The target was an aspartyl-phosphate phosphatase Spo0E family protein from Blautia.

Target sequence: MTQIELKREIENTREDLNAAIAGRMTESRILDISRLLDGLIEEYLSRNNSPDSQENMDITYMDTGNRKGC

Starting minibinder: SIIERIEDTIDFLRERIKTISKLPKEEYKRLLKELIRRLEAIIKKLKRKIEKEVPPHVRKEFLKEAEELEKMLEKLKKAINN

Binding was never measured; all structures and outcomes here are computed predictions.

The first mutant, binder Leu13 to Ile with Arg38 to Asp, was predicted to lose much affinity against the starting design, the initial reference. Leu13 had packed against target Ile41, and Arg38 had formed a salt bridge with target Asp38. The mutant could not be placed reliably, but two facing aspartates would plausibly repel.

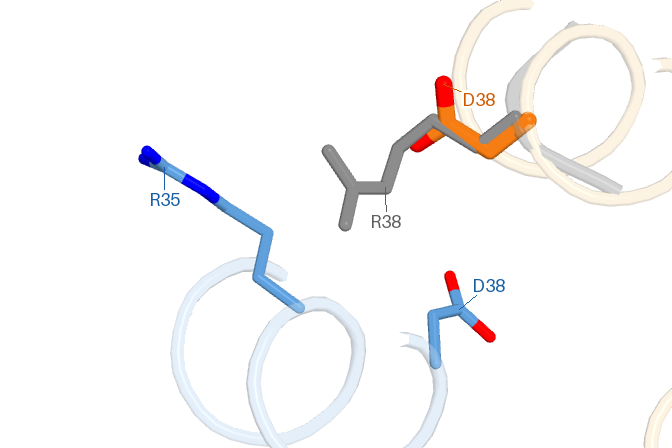
Arg38 to Asp on the reference pose near target Arg35 and Asp38, with the old side chain gray, the new orange and the target blue. Dashes in these pictures mark polar contacts in a single prediction; the text follows the consensus of the predictions, so the two can differ.

With Arg5 to Gln, Tyr28 to Arg and Lys45 to Met, the binder was expected to bind far worse. The original residues had touched target Tyr44 and Leu45, Glu27 and Ile30, and Glu42, respectively. No dependable pose emerged to show which loss mattered.

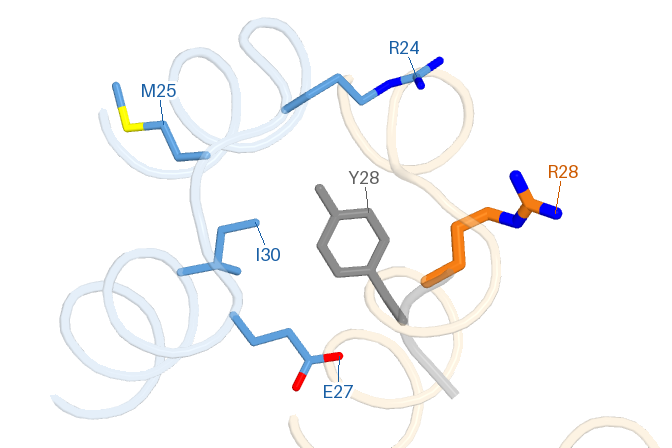
Tyr28 to Arg on the reference pose, near target Arg24, Met25, Glu27 and Ile30.

For Phe12 to Glu with Leu31 to Phe, computed affinity went sharply down. Binder Phe12 had nestled among target Lys7, Ile10, Ile41 and Tyr44, and binder Leu31 against target Glu27, Ile30 and Leu31. The new pose was uncertain, but a carboxylate probably suited Phe12's greasy site poorly.

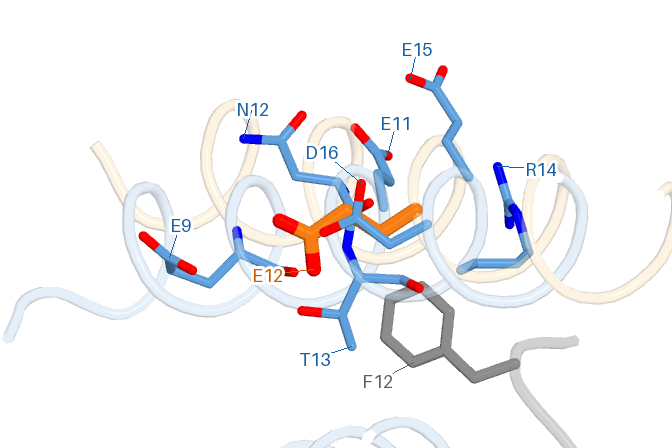
Phe12 to Glu on the reference pose, with target residues including Glu11, Arg14 and Glu15.

Asp8 to Phe with Arg16 to Asn left the modelled complex about as stable. The binder gave up salt bridges to target Lys7 and Asp38, while Phe8 settled against target Lys7, Ile10, Ile41 and Tyr44, and binder Phe12 shifted toward target Arg14 and Leu37. New packing may have offset the lost polar bonds. Neither mutation was kept.

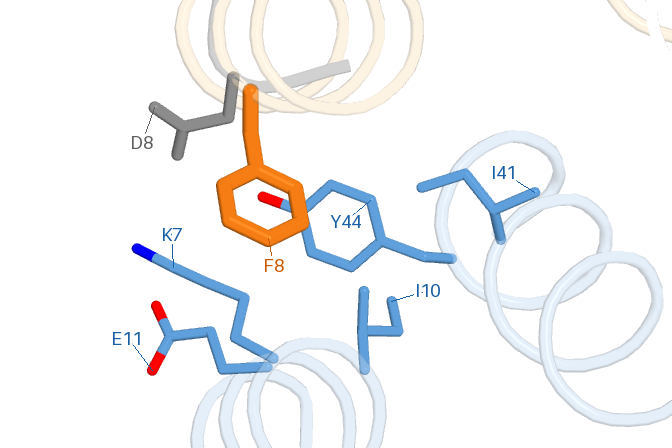
Asp8 to Phe beside target Lys7, Ile10, Glu11, Ile41 and Tyr44.

Binder Arg14 to Lys with Lys71 to Glu seemed to leave predicted affinity where it was. Neither position contacted the target consistently before or after, and the reference stayed.

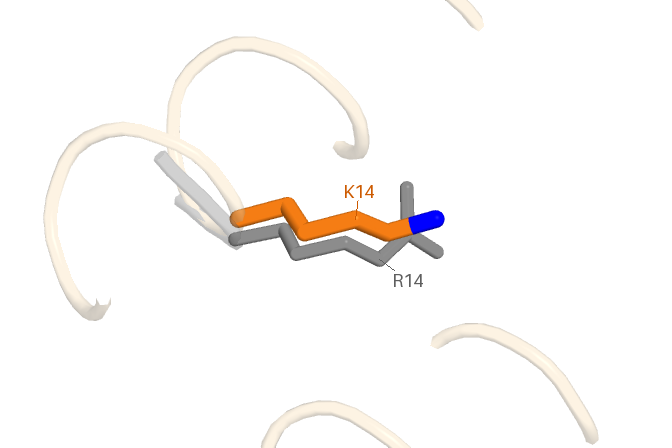
Binder Arg14 to Lys, with no target residue close enough to draw.

Changing Arg5 to Ile, Phe12 to Met and Arg16 to Ala gave a much weaker predicted binder, without a reliable pose. Methionine lacks the ring that had rested on target Ile10 and Ile41, and alanine cannot reproduce Arg16's bonds to target Ser34 and Asp38. Either loss could have contributed.

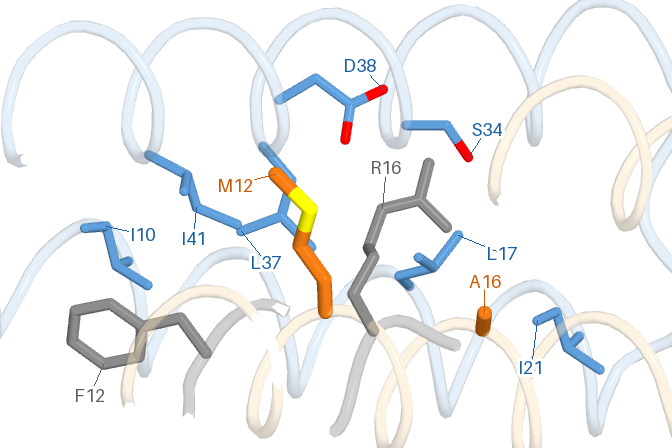
Phe12 to Met and Arg16 to Ala on the reference pose, with target Ile10, Leu17, Ser34, Asp38 and Ile41.

Once Glu27 to Pro and Leu35 to Phe were made, the binder was expected to bind worse. Phe35 packed against target Ile30, Leu31 and Ser34, a patch the leucine had only grazed. However, binder Glu27's salt bridge to target Arg24 disappeared, as did binder Tyr28's hydrogen bond to the target Met25 backbone, perhaps outweighing that packing.

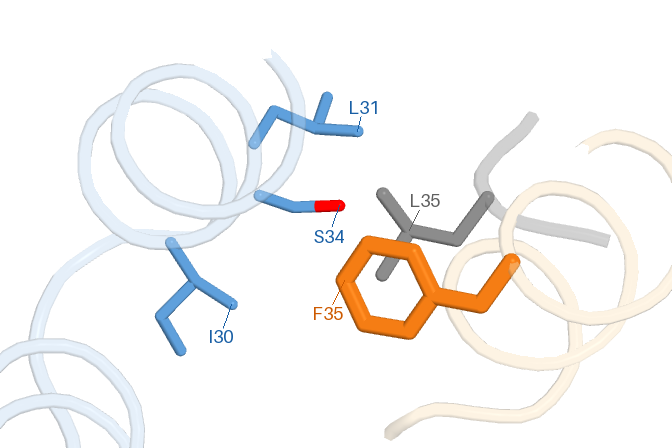
Leu35 to Phe beside target Ile30, Leu31 and Ser34.

For Thr19 to His with Arg38 to Asp, computed affinity fell steeply and the pose was unresolved. Thr19 had touched target Leu17 and hydrogen-bonded to Asn18, where histidine may have been too bulky. This second loss involving Arg38 to Asp also fitted repulsion from target Asp38.

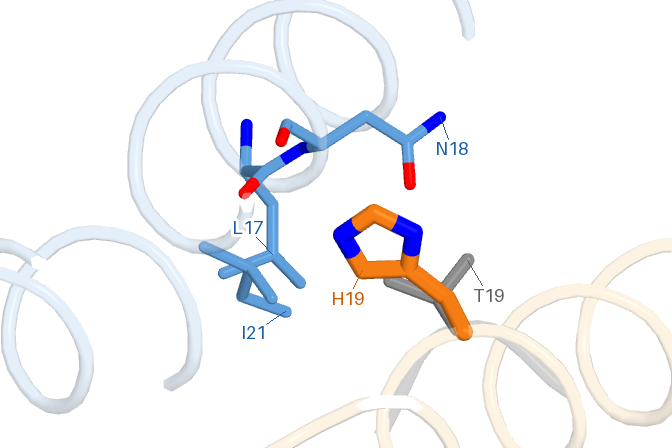
Thr19 to His on the reference pose, near target Leu17, Asn18 and Ile21.

Arg5 to Asp, Glu15 to Asp and Glu53 to Gln together left the complex's predicted stability essentially unchanged. Asp5 replaced a hydrogen bond to the target Arg47 backbone with bonds to target Gln3, Tyr44 and Asn48. Asp15 gained a salt bridge to target Arg14, and Gln53 remained peripheral. The new bonds may only have repaid the cost of shedding water, and the mutations were dropped.

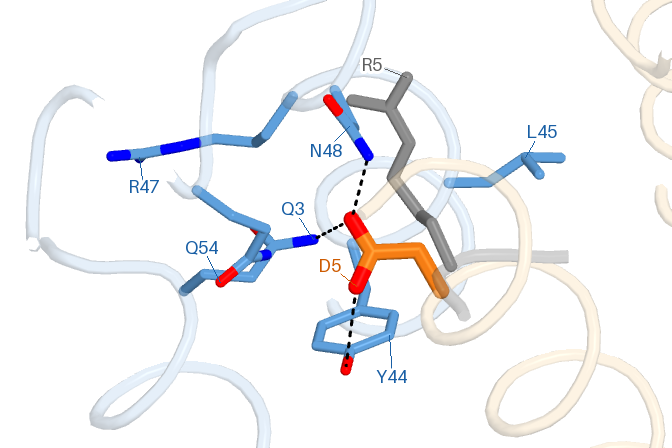
Arg5 to Asp beside target Gln3, Tyr44, Leu45, Arg47 and Asn48.

Phe12 to Met with Arg16 to Glu left modelled affinity far lower, with no trustworthy pose. The ring against target Ile10 and Ile41 was again missing, and an acid replaced the arginine paired with target Asp38. Lost packing and repulsion were both plausible causes.

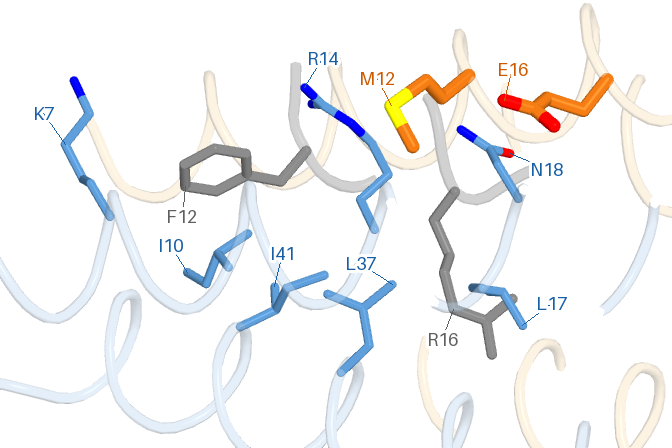
Arg16 to Glu and Phe12 to Met on the reference pose, with target Ile10, Arg14, Leu17, Leu37 and Ile41.

Changing Leu23 to Phe and Lys45 to Ile produced a far weaker predicted binder. Phe23 still rested on target Ile21, while Ile45 touched target Glu42 without lysine's salt bridge. Binder Leu13 also lost target Ile41, and binder Tyr28 lost its bond to target Met25, suggesting a disturbance along the interface.

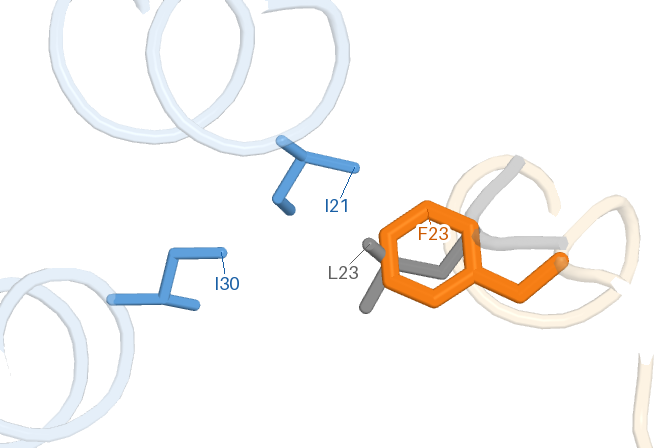
Leu23 to Phe beside target Ile21 and Ile30.

With Arg5 to Val, Glu15 to Asp and Arg16 to Pro, the binder was expected to bind much worse, and its placement was uncertain. Asp15 had been tolerated earlier. Proline was the likelier cause, since it removed the side chain bonded to target Ser34 and Asp38 and could distort the binder's first helix.

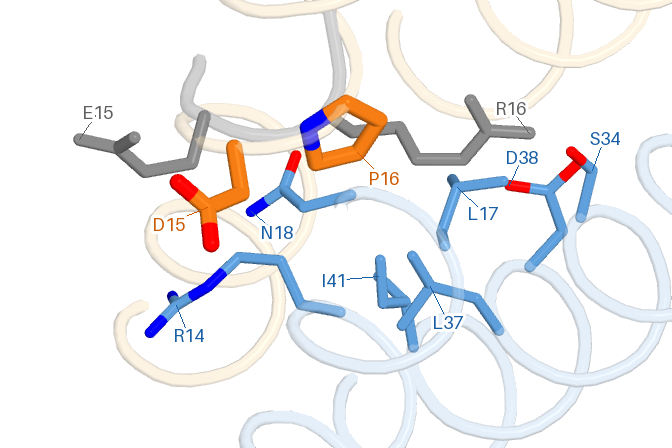
Arg16 to Pro and Glu15 to Asp on the reference pose, with target Arg14, Leu17, Ser34 and Asp38.

For Lys18 to Gln with Tyr28 to Arg, computed affinity dropped heavily, leaving no reliable pose. Binder Lys18 had made no lasting target contact, so suspicion fell on position 28. Arginine may have replaced the ring's packing on target Glu27 and Ile30 poorly, while bringing positive charge near target Arg24.

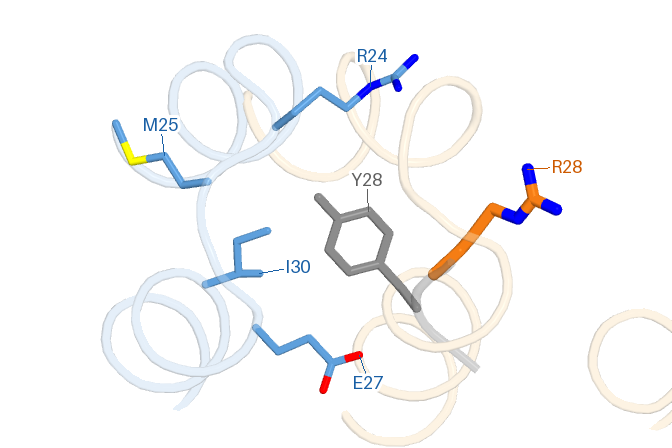
Tyr28 to Arg overlaid on the reference pose, with target Arg24, Met25, Glu27 and Ile30.

Glu4 to Arg, Arg5 to Ile and Glu15 to Gln together stabilized the modelled complex, and this mutant became the reference. Ile5 gave up the hydrogen bond to the target Arg47 backbone but packed against target Tyr44, Leu45, Arg47 and Asn48. Gln15 lay against target Arg14, which glutamate had only brushed, Arg4 grazed target Tyr44, and binder Lys49 gained a hydrogen bond to the target Leu45 backbone. A compact hydrophobic residue plausibly suited the Tyr44 and Leu45 surface, although no mutation was tested alone.

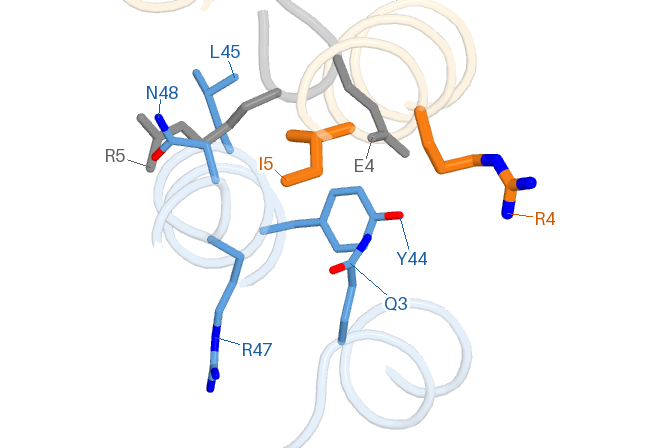
Arg5 to Ile and Glu4 to Arg beside target Gln3, Tyr44, Leu45, Arg47 and Asn48.

Ile5 to Arg, Gln15 to Glu and Tyr28 to Arg left predicted affinity far below the new reference, with the pose unresolved. This undid two of the adopted mutations and removed the tyrosine bonded to the backbone of target Arg24 and Met25. Arg5 and Glu15 had allowed a defined pose in the starting design, which again implicated Arg28.

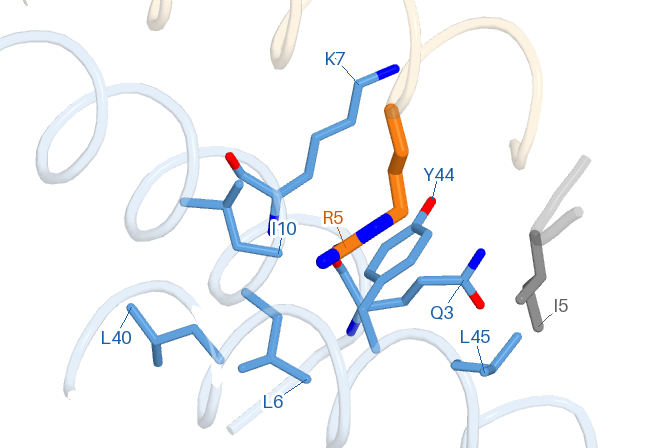
Ile5 to Arg on the reference pose, with target residues including Gln3, Lys7, Tyr44 and Leu45.

Changing Asp11 to Tyr and Tyr28 to His gave a stronger predicted binder, and both mutations were kept. His28 hydrogen-bonded to and packed against target Glu27, giving up tyrosine's backbone bonds and its contact with target Ile30. Tyr11 skimmed target Glu11, whereas the aspartate had made no consistent contact. A small polar ring may suit target Glu27, and removing an acid near target Glu11 may have helped, but the contacts did not settle the cause.

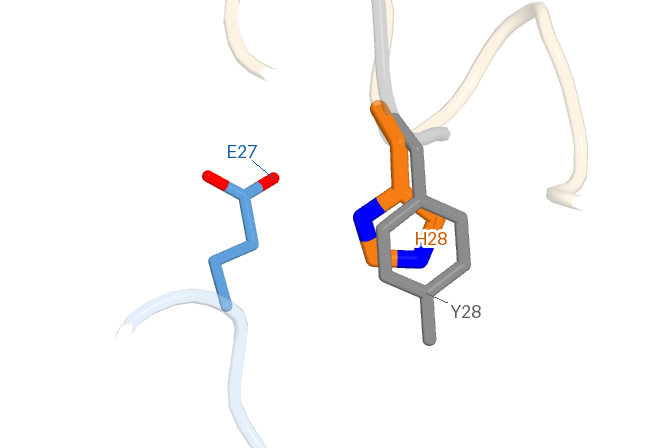
Tyr28 to His beside target Glu27, with the old binder laid onto the new pose.

That mutant was the best overall and was predicted to bind far better than the start. It carried Glu4 to Arg, Arg5 to Ile, Asp11 to Tyr, Glu15 to Gln and Tyr28 to His.

Final sequence: SIIRIIEDTIYFLRQRIKTISKLPKEEHKRLLKELIRRLEAIIKKLKRKIEKEVPPHVRKEFLKEAEELEKMLEKLKKAINN

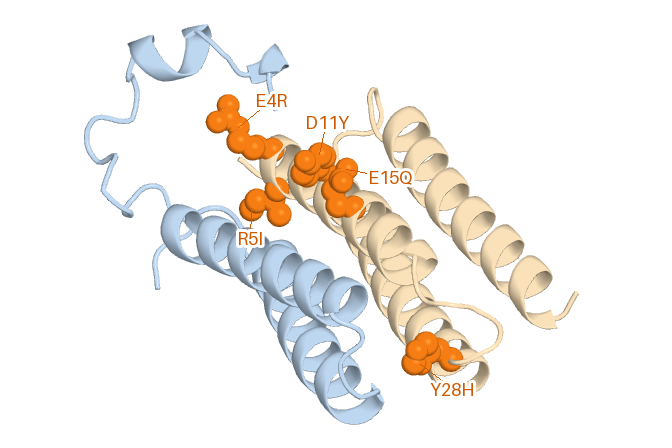
The final complex, with the target pale blue, the binder pale orange and side chains differing from the start as orange spheres.

The predictions favored a binder whose first two helices covered the target's nonpolar surface: Ile5 on target Tyr44 and Leu45, aromatic Phe12 on target Ile10 and Ile41, and leucines 13, 23 and 31 on target Ile41, Ile21 and Ile30. They also favored positive charge facing the target's acids, with binder Arg16 and Arg38 at Asp38 and Lys45 at Glu42. Polar residues completed the interface, with binder Gln15, Thr19 and His28 meeting target Arg14, Asn18 and Glu27.

Because mutations always came in groups, the choices to avoid remained inferences. In the binder, the predictions disfavored losing the ring at 12, arginine at 28, aspartate at 38 and nonpolar residues at 45. At 16, alanine, glutamate and proline all accompanied large predicted losses, whereas asparagine was tolerated alongside Phe8.